The target is a barstar (barnase inhibitor) domain-containing protein from Clostridium.

Target sequence: MKLLNGIYCISSKDNSYVYKDLEDTGYNIYNIKGNDIKSIEDLFEWFKKELPQDPPLSGKVNFDALVDSLWGGFDYQGKEKVVIIWTNPMKLMKKDKDRFRILIECLKELAETLTLKEYGINKPIFLKIILVEDDNLFVELNKLIKEI

Starting minibinder: PSERKVESIRVVIENNPSLPEEVKELAYKLVEAKENEDEEKVEYYVEELEKYLDEHPNRLKRIIARIKNL

The predicted pose of the binder on its target:
């Protein structure tokens, strides 16, 4: 299966197949367990804890500042293939749609700019962000992601 | 440029601990020049900021690039 760059959605029934394919093609995998994320603040702390940052983040939720720090962190780390698998994001989306939308916009920008030399990247970094949802919520999630 | 993106880049500039205040001031002026669509000032402040690249290469490149693409 050829996986798209940027942000896209899959059904939860496909997750194990996609996970295996990513491992086989050498992706460095980060997992967000959406069922454990109860607020945008929790998600921001997950990013700060689990992903590389330069400069390190301090302070309150600011996704544009996060994108800048992750850009620097991924560039410093130097891993060419990175994927973030975010399972069950819809509970958070329904709780805080406006900030969820901003986050998705910021993550799209991050994935795009990590491949562009005019942004000062040393080597292109292929970042995928895969949103995984159960069938009953997948269509709604997919529609939202395409609208952004 | 969108108001959110302009405000966001100002926050990124303000919260960058590695940039001297002199560099931050130039970056803010570049943001203002982009907001006003003043291409002569954009070129001027990009050139002024580029004088600091030897001291702050990666972080400054990112900031310049993000402002230029507002």
């Amino acid at each position: 299966m050829k996986l798209l760059n940027g942000i896209y959605c899959i059904s939860s029934k496909d997750n194990s197949y996609v996970y295996k394919d990513l491992e086989d093609t050498g992706y460095n995998i980060y997992n967000i367990k959406g069922n454990d994320i109860k607020s945008i603040e929790d998600l921001f702390e997950w990013f700060k804890k689990e992903l590389p940052q330069d400069p390190p983040l301090s302070g309150k939720v600011n996704f544009d500042a996060l994108v800048d720090s992750l850009w620097g962190g991924f560039d410093y780390q130097g891993k060419e293939k990175v994927v973030i698998i975010w399972t069950n994001p819809m509970k958070l989306m329904k709780k805080d749609k406006d900030r969820f939308r901003i986050l998705i916009e910021c993550l799209k920008e991050l994935a795009e700019t990590l491949t562009l030399k005019e942004y000062g990247i040393n080597k292109p970094i292929f970042l995928k962000i895969i949103l995984v949802e159960d069938d009953n919520l997948f269509v709604e999630l997919n529609k939202l992601i395409k609208e952004i | 440029p969108s108001e959110r993106k302009v405000e966001s880049i100002r926050v990124v500039i303000e919260n960058n601990p590695s940039l001297p205040e002199e560099v931050k001031e130039l970056a803010y002026k570049l943001v203002e020049a982009k907001e006003n669509e003043d291409e002569e000032k954009v070129e001027y402040y990009v050139e002024e900021l580029e004088k600091y690249l030897d001291e702050h290469p990666n972080r400054l490149k990112r900031i310049i690039a993000r402002i230029k693409n507002l």

All structures and changes in binding described here are computed predictions; none has been measured.

## V11K

Binder Val11, in helix 1, only grazes target Asn62. The predicted binding call for V11K is a loss, so the starting design remains the parent sequence. The variant has no reliable pose; this spot may be unsuited to a positive charge.

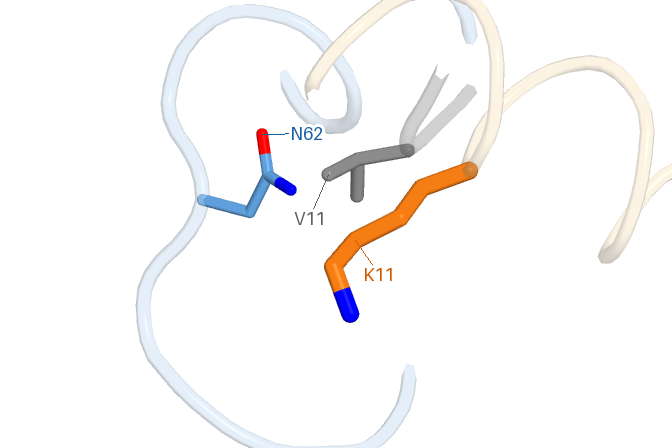
V11K beside target Asn62, with the old side chain gray, the new one orange and target residues blue. Only one of the repeated predictions is pictured each time, with dashes for its possible hydrogen bonds; only those that persist from model to model count as bonds in the text.

## R4L and S8E

In binder helix 1, Arg4 forms salt bridges with target Asp64 and Glu105 and rests against Ile102, while binder Ser8 hydrogen-bonds to Asp64. It would seem that R4L with S8E leaves predicted affinity far lower. No dependable pose emerges. Removing a positive charge and adding a negative one probably both suit this acidic patch poorly.

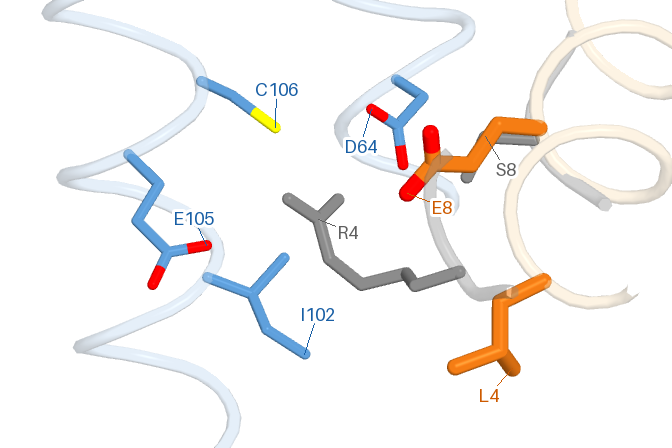
R4L and S8E, overlaid on the parent pose, near target Asp64, Ile102 and Glu105.

## R4M, R62L and R66K

Besides Arg4, this variant replaces two binder arginines in helix 4. Both pair with target Asp68, and binder Arg62 also lies against target Trp71. The variant shows much poorer predicted binding and cannot be placed with confidence. Methionine and leucine cannot form salt bridges, a likely cost, though no single mutation can be blamed.

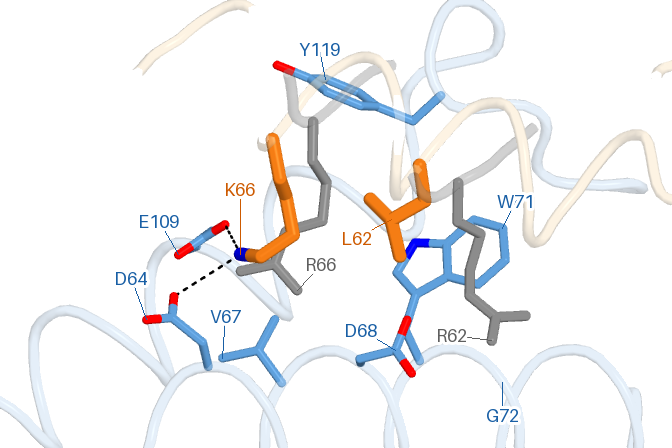
R62L and R66K near target Asp68 and Trp71.

## V12D, N16K and R62Y

Binder Val12 sits against target Ala65 and Asp68; binder Asn16, in a loop, brushes Asp68, which binder Arg62 pairs with. The computed call for these mutations is a large loss. The pose is uncertain, but Asp68 plausibly loses a positive partner while gaining a repelling neighbor.

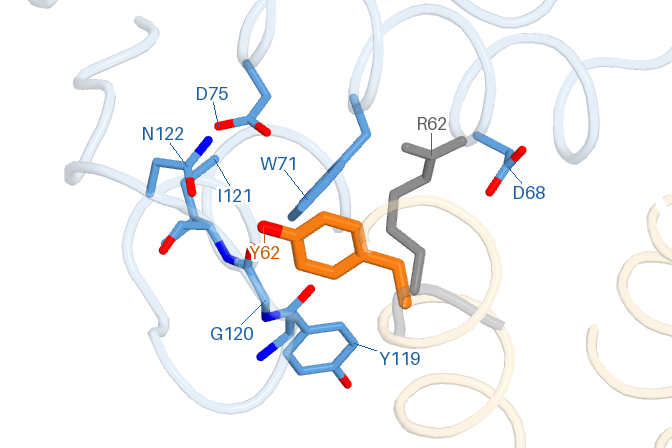
R62Y, overlaid on the parent pose, near target Asp68, Trp71 and Asp75.

## N16E and R62Q

Binder Asn16 and Arg62, both beside target Asp68, change again. Predicted affinity would seem to be far lower, with no convincing pose. Glutamine can hydrogen-bond but lacks arginine's charge, and the added glutamate may be repelled by the target's acidic surface.

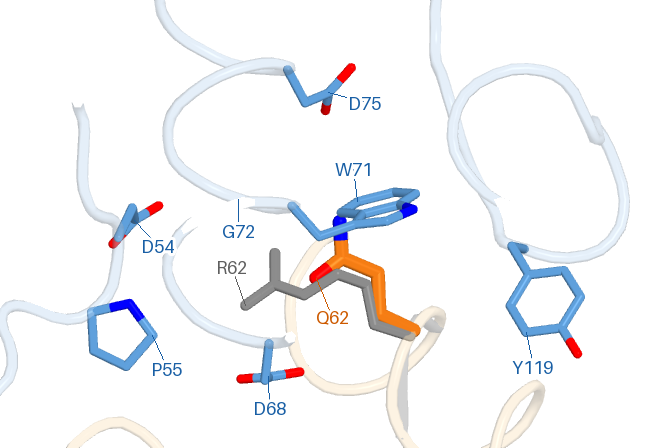
R62Q, overlaid on the parent pose, near target Asp54, Asp68 and Trp71.

## R59I and K61W

In binder helix 4, Arg59 pairs with target Asp54 and touches Pro55, while binder Lys61 rests on target Gly120. The variant shows poorer predicted binding and no settled pose. Either the forfeited salt bridge or tryptophan's bulk could be responsible.

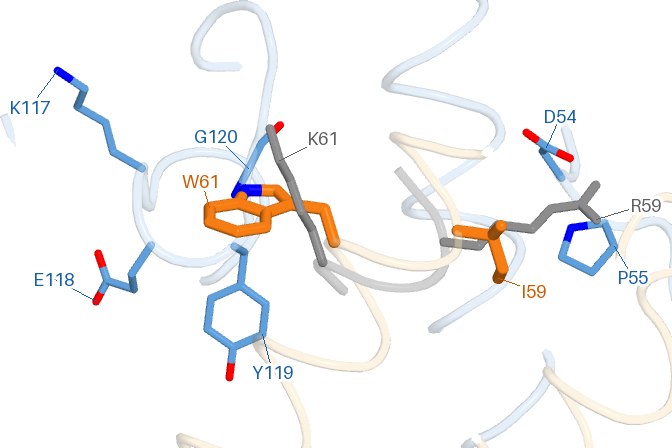
R59I and K61W near target Asp54, Pro55 and Gly120.

## V11Y and R59K

These mutations replace binder Val11, at the edge of target Asn62, and binder Arg59, the partner of target Asp54. The predicted call is essentially no change, and the parent sequence stays. Binder Tyr11 reaches target Ala65 and binder Lys59 keeps the salt bridge, but binder Ser8 loses its hydrogen bond to target Asp64. Small gains and losses may cancel.

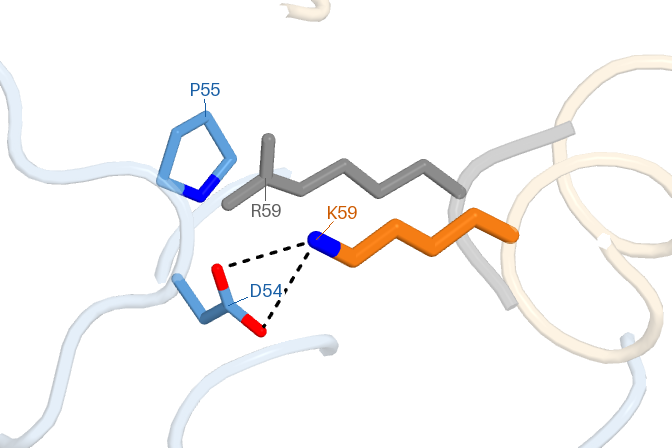
R59K beside target Asp54 and Pro55.

## V11I and N16M

Binder Val11 and Asn16 make only glancing contact with target Asn62 and Asp68, respectively. It would seem that V11I with N16M leaves predicted affinity higher, and this variant becomes the parent sequence. Binder Ile11 packs against target Asn62 and Ala65, and binder Met16 against target Pro55. Binder Ser8 shifts its hydrogen bonding to the backbone of target Asp64 and Ala65, while binder Arg62 loses its salt bridge to target Asp68. The added nonpolar packing probably outweighs that loss.

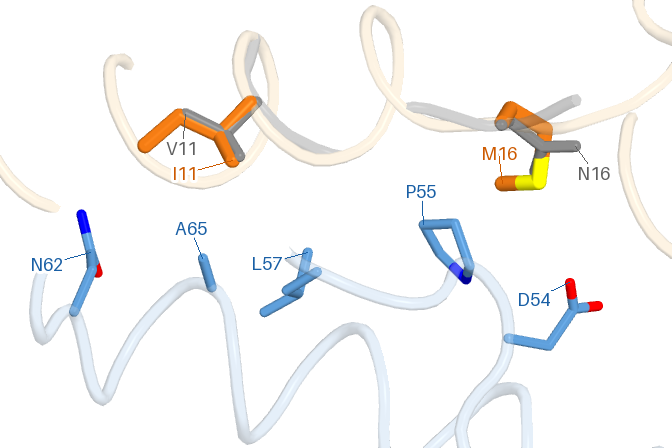
V11I and N16M, with the old binder overlaid on the new pose, near target Pro55, Asn62 and Ala65.

## A65V and N69I

Binder Ala65 and Asn69, in helix 4, both touch target Tyr119, and Asn69 hydrogen-bonds to the backbone of target Glu118. The variant shows better predicted binding, and both mutations carry forward. Both new side chains still meet Tyr119, although that hydrogen bond disappears, as does a salt bridge from binder Arg66 to target Glu109. Branched nonpolar groups may cover the aromatic ring better.

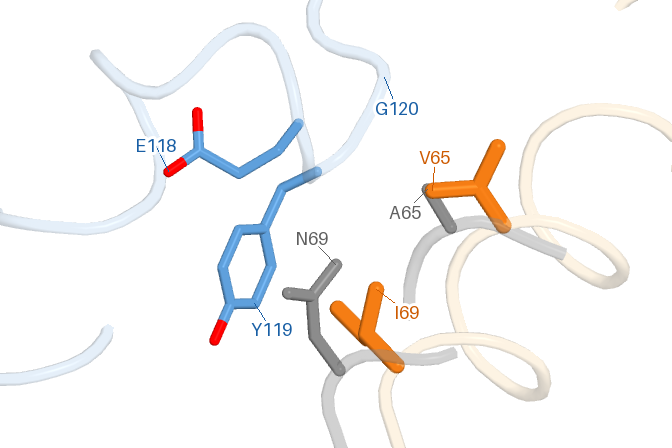
A65V and N69I near target Glu118 and Tyr119.

## V12L

Binder Val12 now lies against target Pro55 and Asp68. The computed call for V12L is a gain, and it joins the parent sequence. Leucine touches only Pro55. Binder Arg62 gains a hydrogen bond to the backbone of target Asp68 but leaves Gly72, and binder Pro17 leaves Pro55. Leucine may fit the proline ring better, though the contacts alone do not settle this.

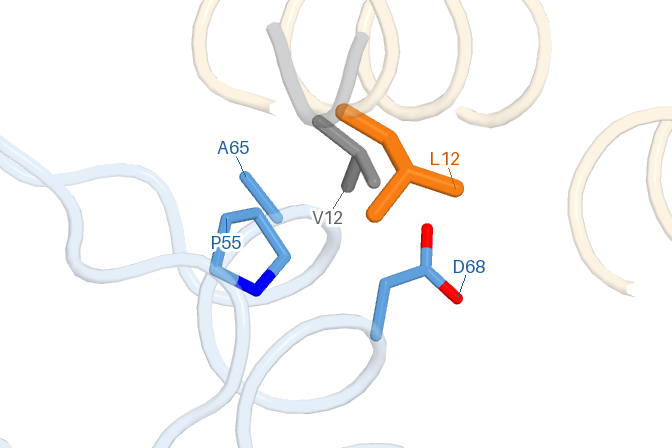
V12L among target Pro55, Ala65 and Asp68.

## K5M, L12F and R66K

Binder Lys5, in helix 1, bridges target Asp64 and Glu109. Binder Leu12 covers target Pro55, and binder Arg66 pairs with target Asp68 while touching Trp71. These mutations would seem to leave predicted affinity far lower, without a reliable pose. Losing the charge of Lys5 is one candidate cause, and crowding by phenylalanine another.

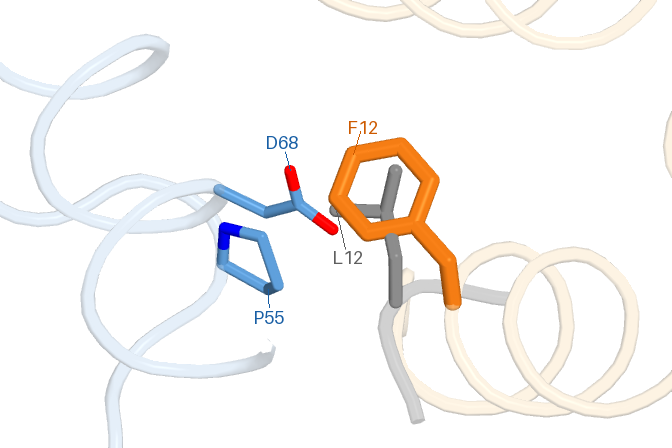
L12F near target Pro55 and Asp68.

## M16Q and R66L

Binder Met16 rests on target Pro55, and binder Arg66 on target Asp68 and Trp71. The variant shows much poorer predicted binding, and its placement is uncertain. It makes a nonpolar contact polar and a charged one nonpolar, probably mismatching both sites.

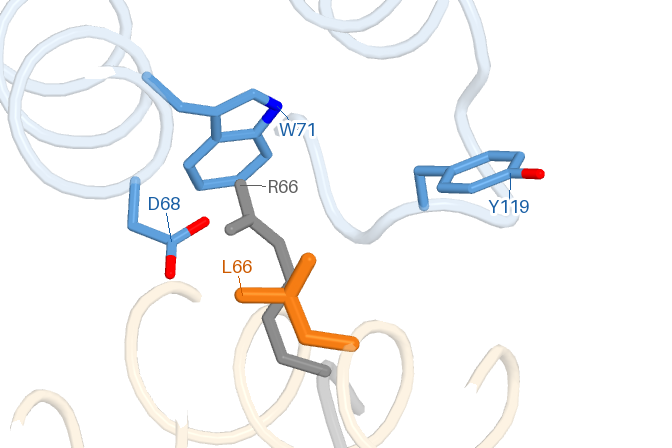
R66L near target Asp68, Trp71 and Tyr119.

## K5R

Binder Lys5 forms salt bridges with target Asp64 and Glu109. The predicted call for K5R is a large loss. Arginine keeps only the Glu109 pairing. Since the charge is unchanged, geometry probably matters: lysine's compact amino group may sit better between the acids.

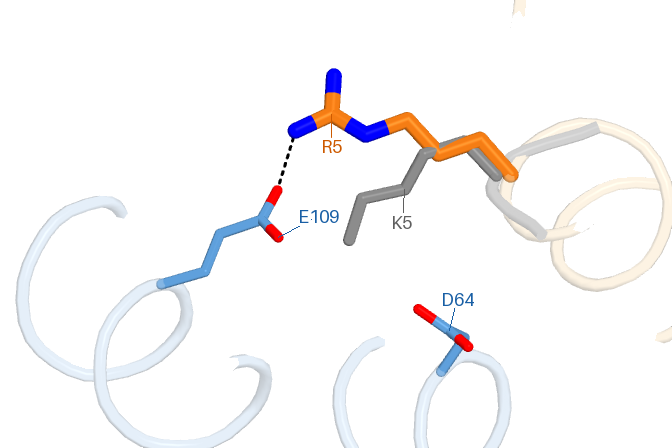
K5R near target Asp64 and Glu109.

## K5Y, S8N and L12R

Along with binder Lys5 and Leu12, this variant changes binder Ser8, which hydrogen-bonds to target Asp68 and the backbone of Asp64 and Ala65. It would seem to leave predicted affinity far lower. No trustworthy pose results. Lost salt bridges, crowding at binder position 8 and a charge beside target Pro55 could all contribute.

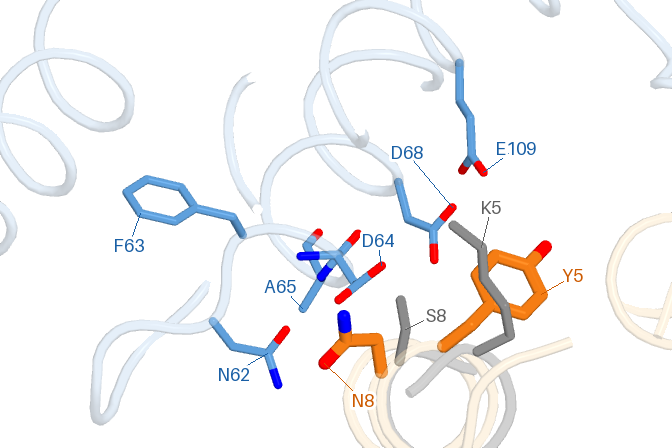
K5Y and S8N, overlaid on the parent pose, near target Asp64, Ala65 and Glu109.

## R66M

Binder Arg66 pairs with target Asp68 and leans on Trp71. The R66M variant shows poorer predicted binding. Methionine touches Asp68 but cannot offset its charge, which likely explains the drop. Elsewhere, binder Leu12 gains contact with target Ala65, and binder Arg4 loses its salt bridge to target Glu105.

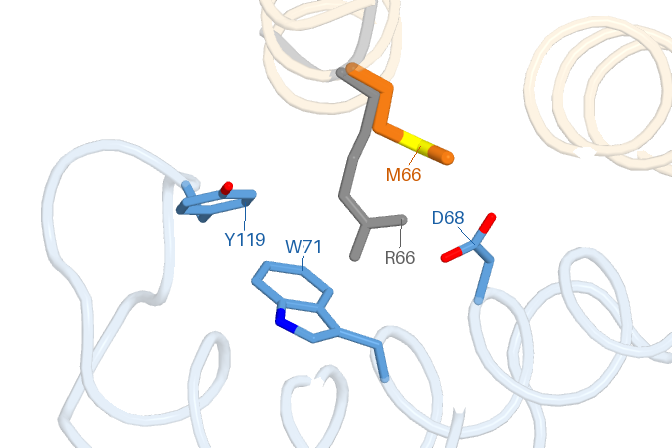
R66M near target Asp68, Trp71 and Tyr119.

## S8I and I69V

Binder Ser8 nestles against target Asp64, and binder Ile69 against target Tyr119. The computed call for S8I with I69V is a large loss, with no dependable pose. Isoleucine is bulkier than serine and lacks its hydroxyl, while valine may cover less of the tyrosine.

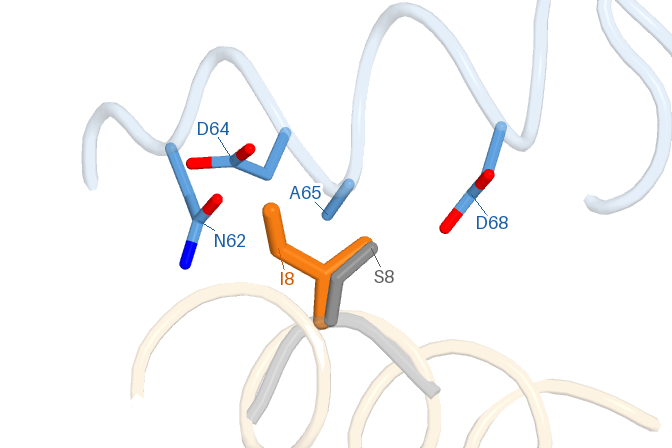
S8I, overlaid on the parent pose, near target Asp64, Ala65 and Asp68.

## N15F, S18N and N58Y

Binder Asn15, in helix 1, touches target Pro55 and Leu57; binder Ser18, in a loop, and Asn58, in helix 4, make no lasting contact. It would seem that these mutations leave predicted affinity higher, and all three are kept. Binder Phe15 extends the packing to target Ser58, binder Tyr58 hydrogen-bonds to target Asp75, and binder Asn18 still has no steady partner. The aromatic rings probably widen the interface, though neither is tested alone.

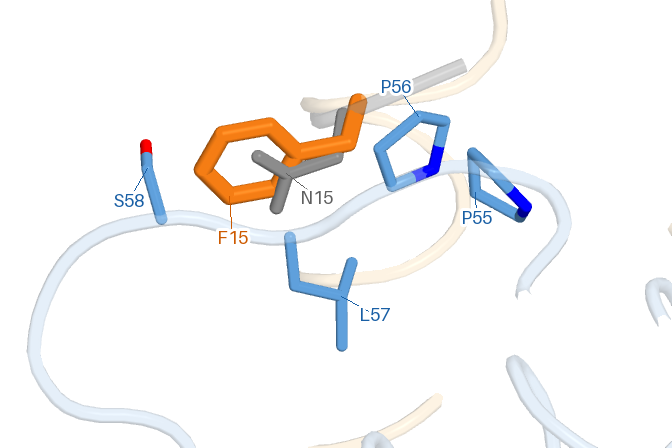
N15F against target Pro55, Leu57 and Ser58.

## What the predictions favor

This last variant is the best overall, with a confidently modelled interface and far better predicted binding than the starting design.

Final sequence: PSERKVESIRILIEFMPNLPEEVKELAYKLVEAKENEDEEKVEYYVEELEKYLDEHPYRLKRIIVRIKIL

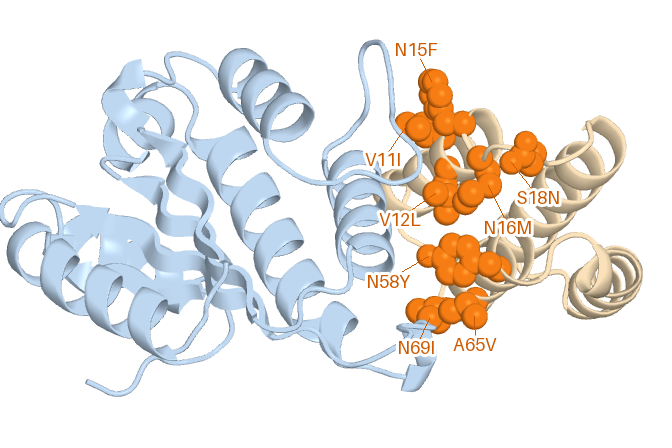
The final complex, with the target pale blue, the binder pale orange and side chains that differ from the start as orange spheres.

The predictions favor positive charges facing the target's acids. Binder Arg4 and Lys5 engage target Asp64, Glu105 and Glu109, while binder Arg59, Arg62 and Arg66 engage target Asp54 and Asp68. Single mutations support lysine at binder position 5 and arginine at 66; lysine appears tolerable at 59.

Around these charges, nonpolar packing is favored: binder Ile11 on target Val61 and Ala65; binder Leu12, Phe15 and Met16 on the target's Pro55 loop; and binder Val65 and Ile69 on target Tyr119. Binder Tyr58 adds a hydrogen bond to target Asp75.

The predictions argue against neutralizing the binder's salt-bridging residues, adding acids near target Asp64 or Asp68, enlarging binder Ser8, or charging binder positions 11 and 12. Most of these warnings rest on combined mutations, so they are less certain for any one position.